Mutating a nanobody against 7,8-dihydroneopterin aldolase

The target is 7,8-dihydroneopterin aldolase from Legionellales: MDTLSIHQLKLMTLIGINPDERINPQMLTMDIVMQYDASHAIHSDDINHAINYANVTSAIEQLTQTTHFNLIEALAERTCELLLTKFPIGSITLTINKQPVDMPNIDHVSIAITRTCSVPIL

The starting nanobody, numbered sequentially along its chain: QVQLQESGGGLVQAGGSLRLSCAASGRGFVIAEMGWFRQAPGKEREFVTAIRGAGSKTNYADSVKGRFTISRDNAKNTAYLQMNSLKPEDTAVYYCAGLVFSLTSEEPYKLYWGQGTQVTVSS

Predicted starting complex, target first:
Amino acid sequence: MDTLSIHQLKLMTLIGINPDERINPQMLTMDIVMQYDASHAIHSDDINHAINYANVTSAIEQLTQTTHFNLIEALAERTCELLLTKFPIGSITLTINKQPVDMPNIDHVSIAITRTCSVPIL
Amino acid sequence: QVQLQESGGGLVQAGGSLRLSCAASGRGFVIAEMGWFRQAPGKEREFVTAIRGAGSKTNYADSVKGRFTISRDNAKNTAYLQMNSLKPEDTAVYYCAGLVFSLTSEEPYKLYWGQGTQVTVSS
């Protein structure tokens, strides 16, 4: 298993429960660490057998533009499920960073979750 | 909206083989899982097999393990069920099921069903 990482993906989205947060987009950053089997892509030198990080970031951007979340925990969960559904990823560790409103002694808060590709739930 | 269309059903002799296909069509969706259920006359619909995501994780009912194989062509949004060593007990209407991830709904998954295709195994 090899690792592909996207660091500090910047996203503008509605996030949080305060009234101002429901109408004013905020910047979040994500760190996305993906474990996958790279052996086929390495031997073929073919992007079609690798995880394309441009497609990963595009999928996340679409999610945050079409669905607005109250909690960063919910956004993190939904993002992991999307990526595990769409890409041949074995495991994801996702970190979302947010600057809390009206808390000047904190630079940011973070949620980090790890999710793995599961067997079918049907 | 997503639509599922099964094909490949029919009449076959015991010991024979059939290959079912389920093609998904529509816009703005990602298919998280595809699977097959079956229903024989007078019985409850039962799980046969499913395949998840791009990672090819699979599950099979005990009654079909070693005889049936599910596969998926993600580029075509199509699942295939290869049924070998068919028995009269496999006679049923086979339904394709799809769990679809939606970007526009709070629920990440929505379940869709095909119309069903008849498989009849004669002795």

All structures and outcomes described here are computed predictions, and none has been measured in an experiment.

The first variant is E106→Y/Y109→W, both in CDR3. The backbone of E106 hydrogen-bonds to target R78, while Y109 grazes target E81 and T85. The pair is predicted to impair binding severely, so the parent sequence is kept. No reliable pose emerges, perhaps because the loop cannot accommodate the added aromatic bulk.

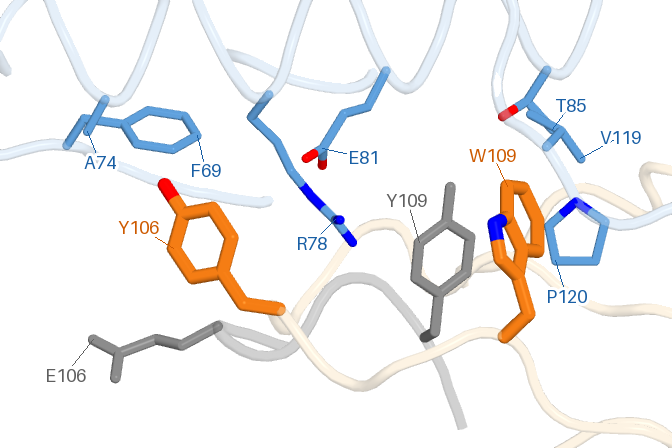
E106→Y/Y109→W near target R78, E81 and T85, with old side chains in gray, new ones in orange and target residues in blue. The close-ups each come from a single predicted structure, whose polar contacts are dashed; the text goes by what most predictions agree on, which may be fewer bonds.

Next comes E33→D/S102→D. In CDR1, E33 lies against the target's tail, P120 to L122, and hydrogen-bonds to the backbone of I121 and L122; the backbone of CDR3 residue S102 bonds to target R78. These mutations are expected to hurt. The variant's placement is uncertain, but aspartate may be too short to reach the tail as glutamate does.

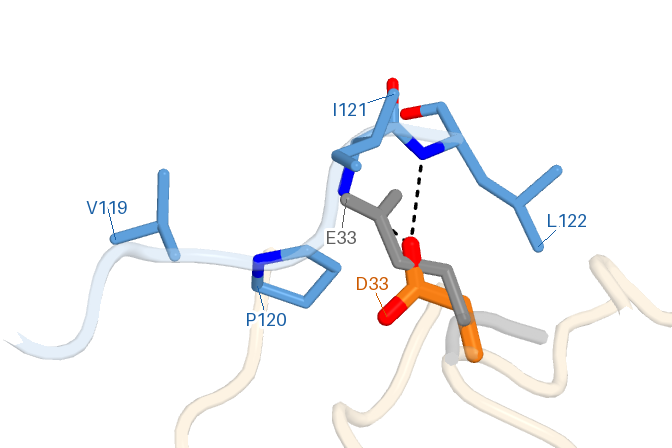
E33→D beside target V119, P120, I121 and L122.

G55→R/Y109→P changes a CDR2 glycine with no stable target contact and the tyrosine that grazes target E81 and T85. This variant is predicted to improve binding and becomes the parent sequence. R55 rests against target P88, I89, G90 and C117, and binder A54 gains a backbone hydrogen bond with target L84. P109 makes no lasting contact. Arginine's long side chain plausibly covers unused surface, though proline could also contribute by stiffening CDR3.

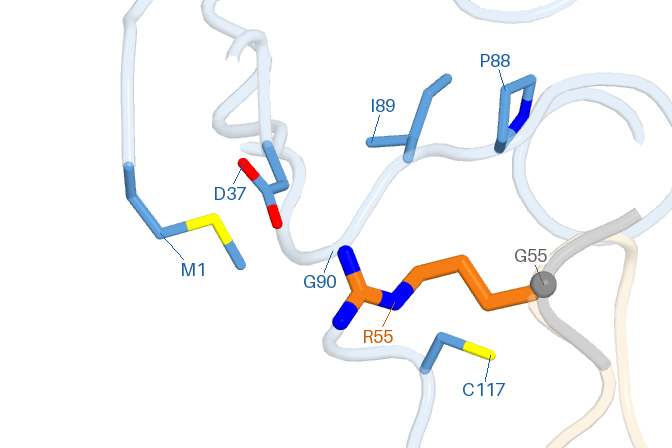
G55→R with target P88, I89, G90 and C117.

In A54→T/E107→D, the original alanine touches target F87 and shares that backbone bond with L84, while the backbone of E107, in CDR3, bonds to target R78. The change is expected to hurt badly. D107 keeps its bond, but T54 loses the link to L84 and only brushes target T85, F87 and P88. A branched side chain may hold CDR2 away from the end of the target helix.

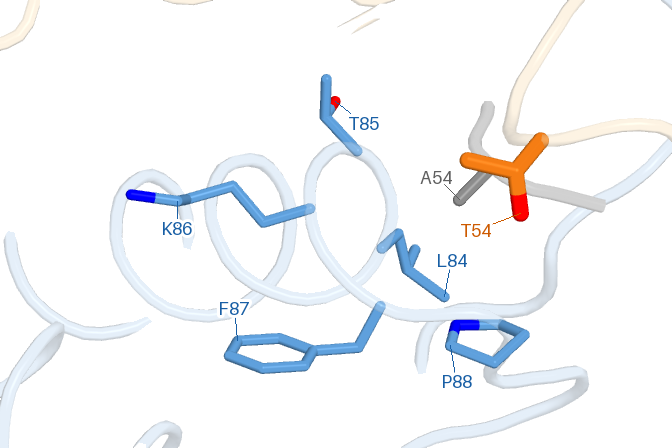
A54→T beside target residues L84 to P88.

K57→T/P108→V replaces a CDR2 lysine lying along target C117 and S118 and a CDR3 proline with no consistent contact. It is predicted to impair binding. T57 hydrogen-bonds to the backbone of target S118, V108 skims target R78, and binder A54 meets target K86. These gains may not repay the loss of lysine's packing or proline's rigidity.

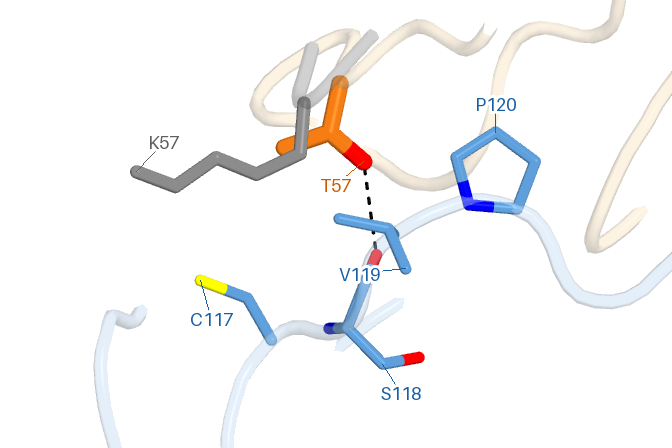
K57→T alongside target C117, S118, V119 and P120.

The variant R55→D/L99→R alters the arginine covering target P88 to G90 and C117, along with a CDR3 leucine touching target I121. Binding is predicted to be greatly impaired, and no dependable pose is found. Aspartate probably cannot span the same patch, and arginine would bring a charge against the nonpolar I121.

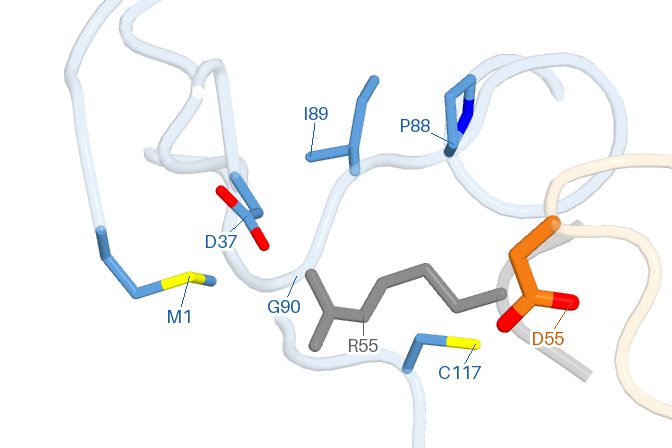
R55→D near target P88, I89, G90 and C117.

K57→I/L103→W revisits the lysine on target C117 and S118 and enlarges a CDR3 leucine resting on target L63. Together they are expected to hurt. I57 keeps its neighbors and adds target V119, while W103 contacts target Q62, L63 and L82 and hydrogen-bonds to T66 and T67. Binder E106 loses a bond to the backbone of target N70, but the otherwise richer contacts do not explain the result.

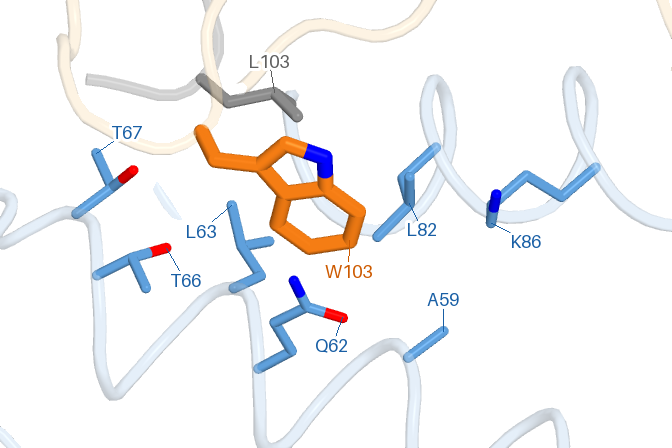
L103→W among target Q62, L63, T66, T67 and L82.

Both mutations of A54→S/K57→T fall in CDR2, where A54 meets target L84 and F87 and K57 meets target C117 and S118. The combination is predicted to impair binding sharply. It yields no trustworthy pose. T57 appeared earlier in a milder setback, which casts suspicion on the polar serine without isolating it.

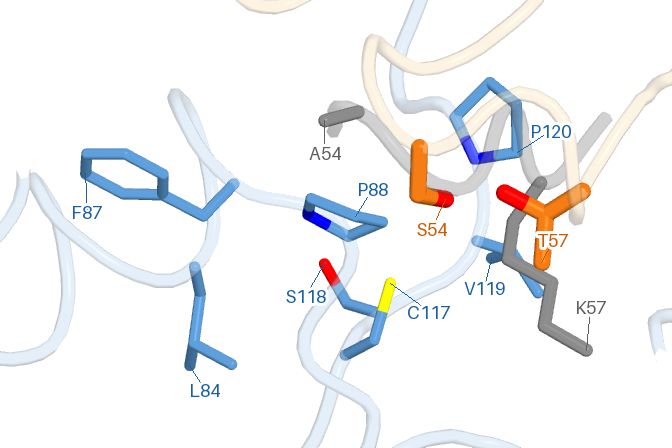
A54→S/K57→T with target L84, F87, C117 and S118.

A32→D/L111→F changes two light contacts, those of A32 in CDR1 with target E81 and T85 and of L111 in CDR3 with target L122. This is expected to hurt considerably. With no settled pose to inspect, one possible cause is repulsion between the new aspartate and target E81.

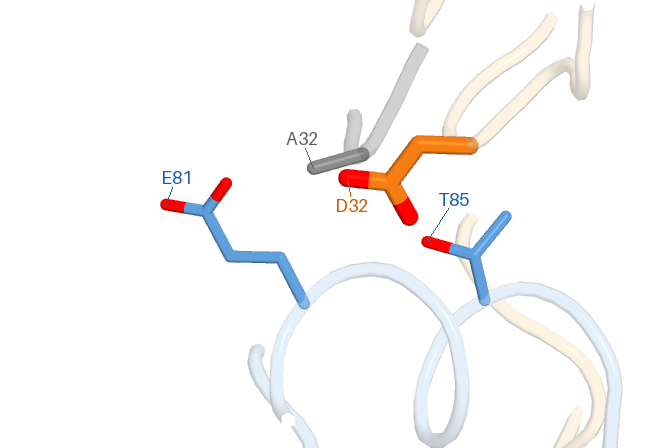
A32→D next to target E81 and T85.

In E33→R/G53→T, the glutamate holding the target's tail changes together with a CDR2 glycine that lightly touches target L84, T85 and C117. A large impairment of binding is predicted. The nanobody cannot be placed reliably. Arginine cannot accept backbone hydrogen bonds as a carboxylate does, and threonine may crowd the space around the glycine.

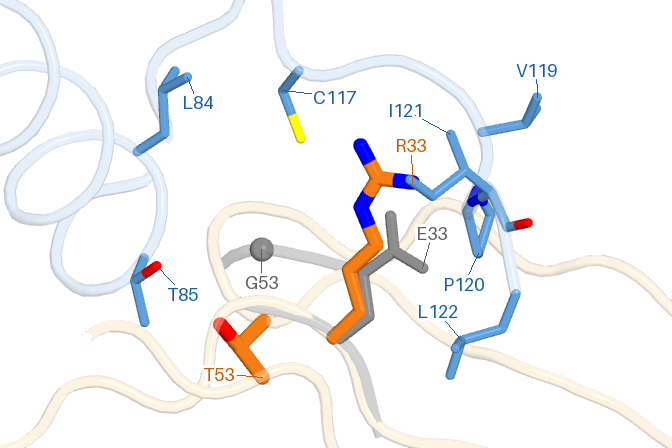
E33→R/G53→T laid onto the parent's pose, near target L84, T85 and P120 to L122.

T58→K/L103→R introduces two positive charges. T58 skims target V119 and P120, and L103 sits on target L63. The mutations are expected to hurt greatly, and the pose is left unresolved. A charged group is probably a poor partner for the target's leucine, although K58 may share the blame.

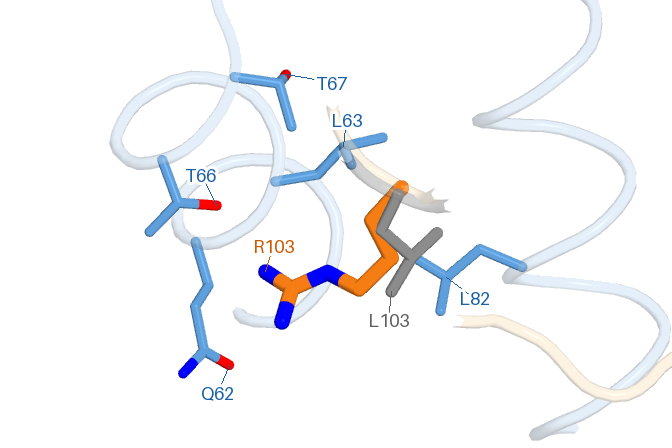
L103→R laid onto the parent's pose, with target L63, T66, T67 and L82.

With R52→W/L111→F, aromatics replace a CDR2 arginine, which forms a salt bridge with target E81 and leans on P120, and the leucine bordering target L122. This variant is predicted to impair binding strongly. No convincing pose results. Tryptophan cannot form the salt bridge and may be too broad here, but F111 has now appeared in two poor variants and is also suspect.

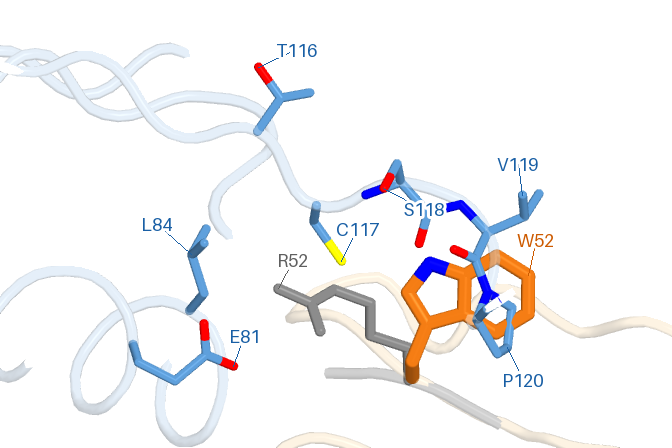
R52→W laid onto the parent's pose, near target E81, S118 and P120.

G53→A/F101→Y adds just a methyl and a hydroxyl group. G53 lies at the edge of target L84, T85 and C117, and F101, in CDR3, presses against target R78 and E81. The additions are expected to hurt severely. No clear pose remains, which suggests that at least one of these sites has little room to spare.

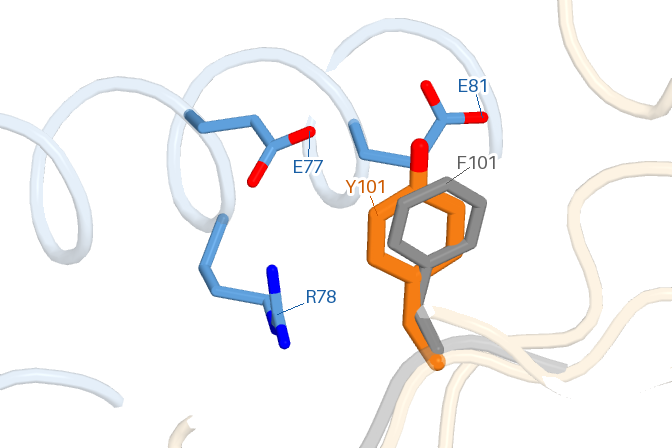
F101→Y laid onto the parent's pose, beside target E77, R78 and E81.

G53→D/E107→L changes the same lightly touching glycine and the glutamate whose backbone bonds to target R78. The prediction is for heavily impaired binding. L107 retains the bond and D53 forms a salt bridge with target K86, but the pose shifts. Binder V30, A32 and F101 gain contacts on the target helix, while E33 loses its hold on target P120 and I121. The new contacts seem to be worth less than the grip on the tail.

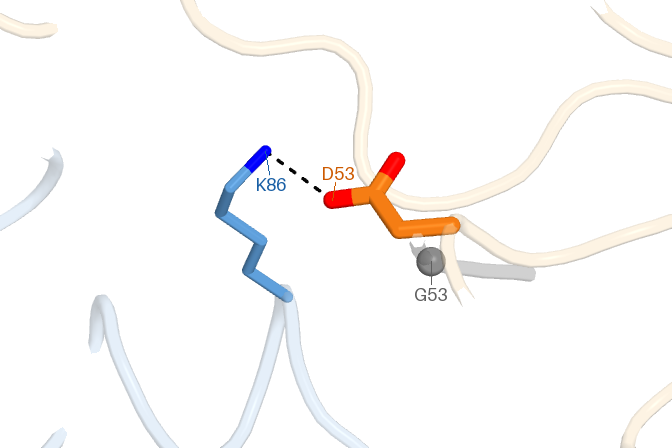
G53→D with target K86, the parent laid onto the new pose.

A54→I/R55→V places branched hydrophobic residues where alanine meets target L84 and F87 and arginine covers target P88 to G90 and C117. It is expected to hurt substantially. I54 touches target K86, F87 and P88 but lacks the backbone bond to L84, and V55 reaches only P88 and C117. Binder R52 also loses its salt bridge with target E81. CDR2 probably sits less snugly.

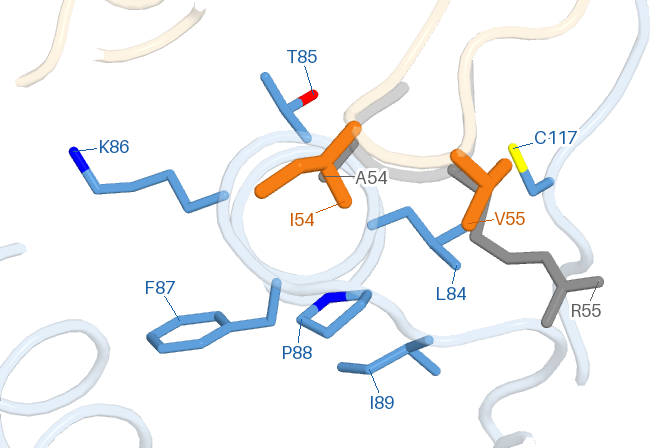
A54→I/R55→V against target L84 to I89 and C117.

F101→L/E106→T shrinks two CDR3 side chains. In the parent sequence, F101 contacts target R78 and E81, while E106 lies against target F69, N70 and A74 and bonds to the backbone of N70 and L71. The pair is predicted to improve binding and is carried forward. L101 adds target L82, and T106 rests on target T67 and F69 while its backbone bonds to R78. Binder V30 and A54 gain contact with target K86, and A54 adds a backbone bond with T85, although the salt bridge from binder R52 is lost. The smaller residues may let the loops settle closer to the helix, but neither can be credited alone.

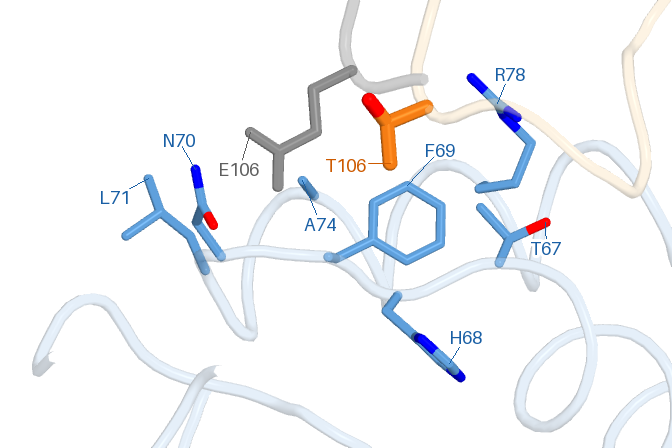
E106→T among target T67, F69, N70, A74 and R78.

The best design carries G55→R/F101→L/E106→T/Y109→P and is predicted to bind far better than the starting nanobody: QVQLQESGGGLVQAGGSLRLSCAASGRGFVIAEMGWFRQAPGKEREFVTAIRGARSKTNYADSVKGRFTISRDNAKNTAYLQMNSLKPEDTAVYYCAGLVLSLTSTEPPKLYWGQGTQVTVSS

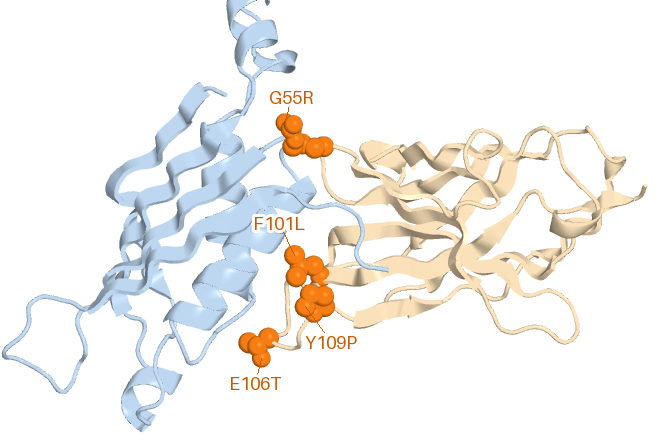
The final complex, with the target in pale blue, the binder in pale orange and the side chains that differ from the start as orange spheres.

The predictions favor a binder that holds the target's tail and the helix spanning R78 to K86 at the same time. At the tail, binder E33 supplies a carboxylate long enough to reach the backbone, while F37, F47, A50, L99 and L111 provide a nonpolar surface for target P120 to L122. Binder R52 and K57 lay long side chains beside target S118.

In CDR2, the favored pattern is glycine at 53 and alanine at 54, apparently small enough to allow backbone bonds with target L84 and T85, followed by arginine at 55 to cover target P88 to G90 and C117. In CDR3, leucines at 101 and 103 meet target L82, while the loop's backbone bonds to target T66, T67 and R78. Threonine at 106 and proline at 109 suit this arrangement.

Because every mutation was tested with a partner, these preferences remain inferences. The predictions argue against enlarging binder positions 53 and 54, shortening 33, 55 or 57, adding aromatic bulk to CDR3, or putting charge at 32, 99 or 103. An extra contact or salt bridge is not expected to help when it displaces the backbone hydrogen bonds already holding the interface together.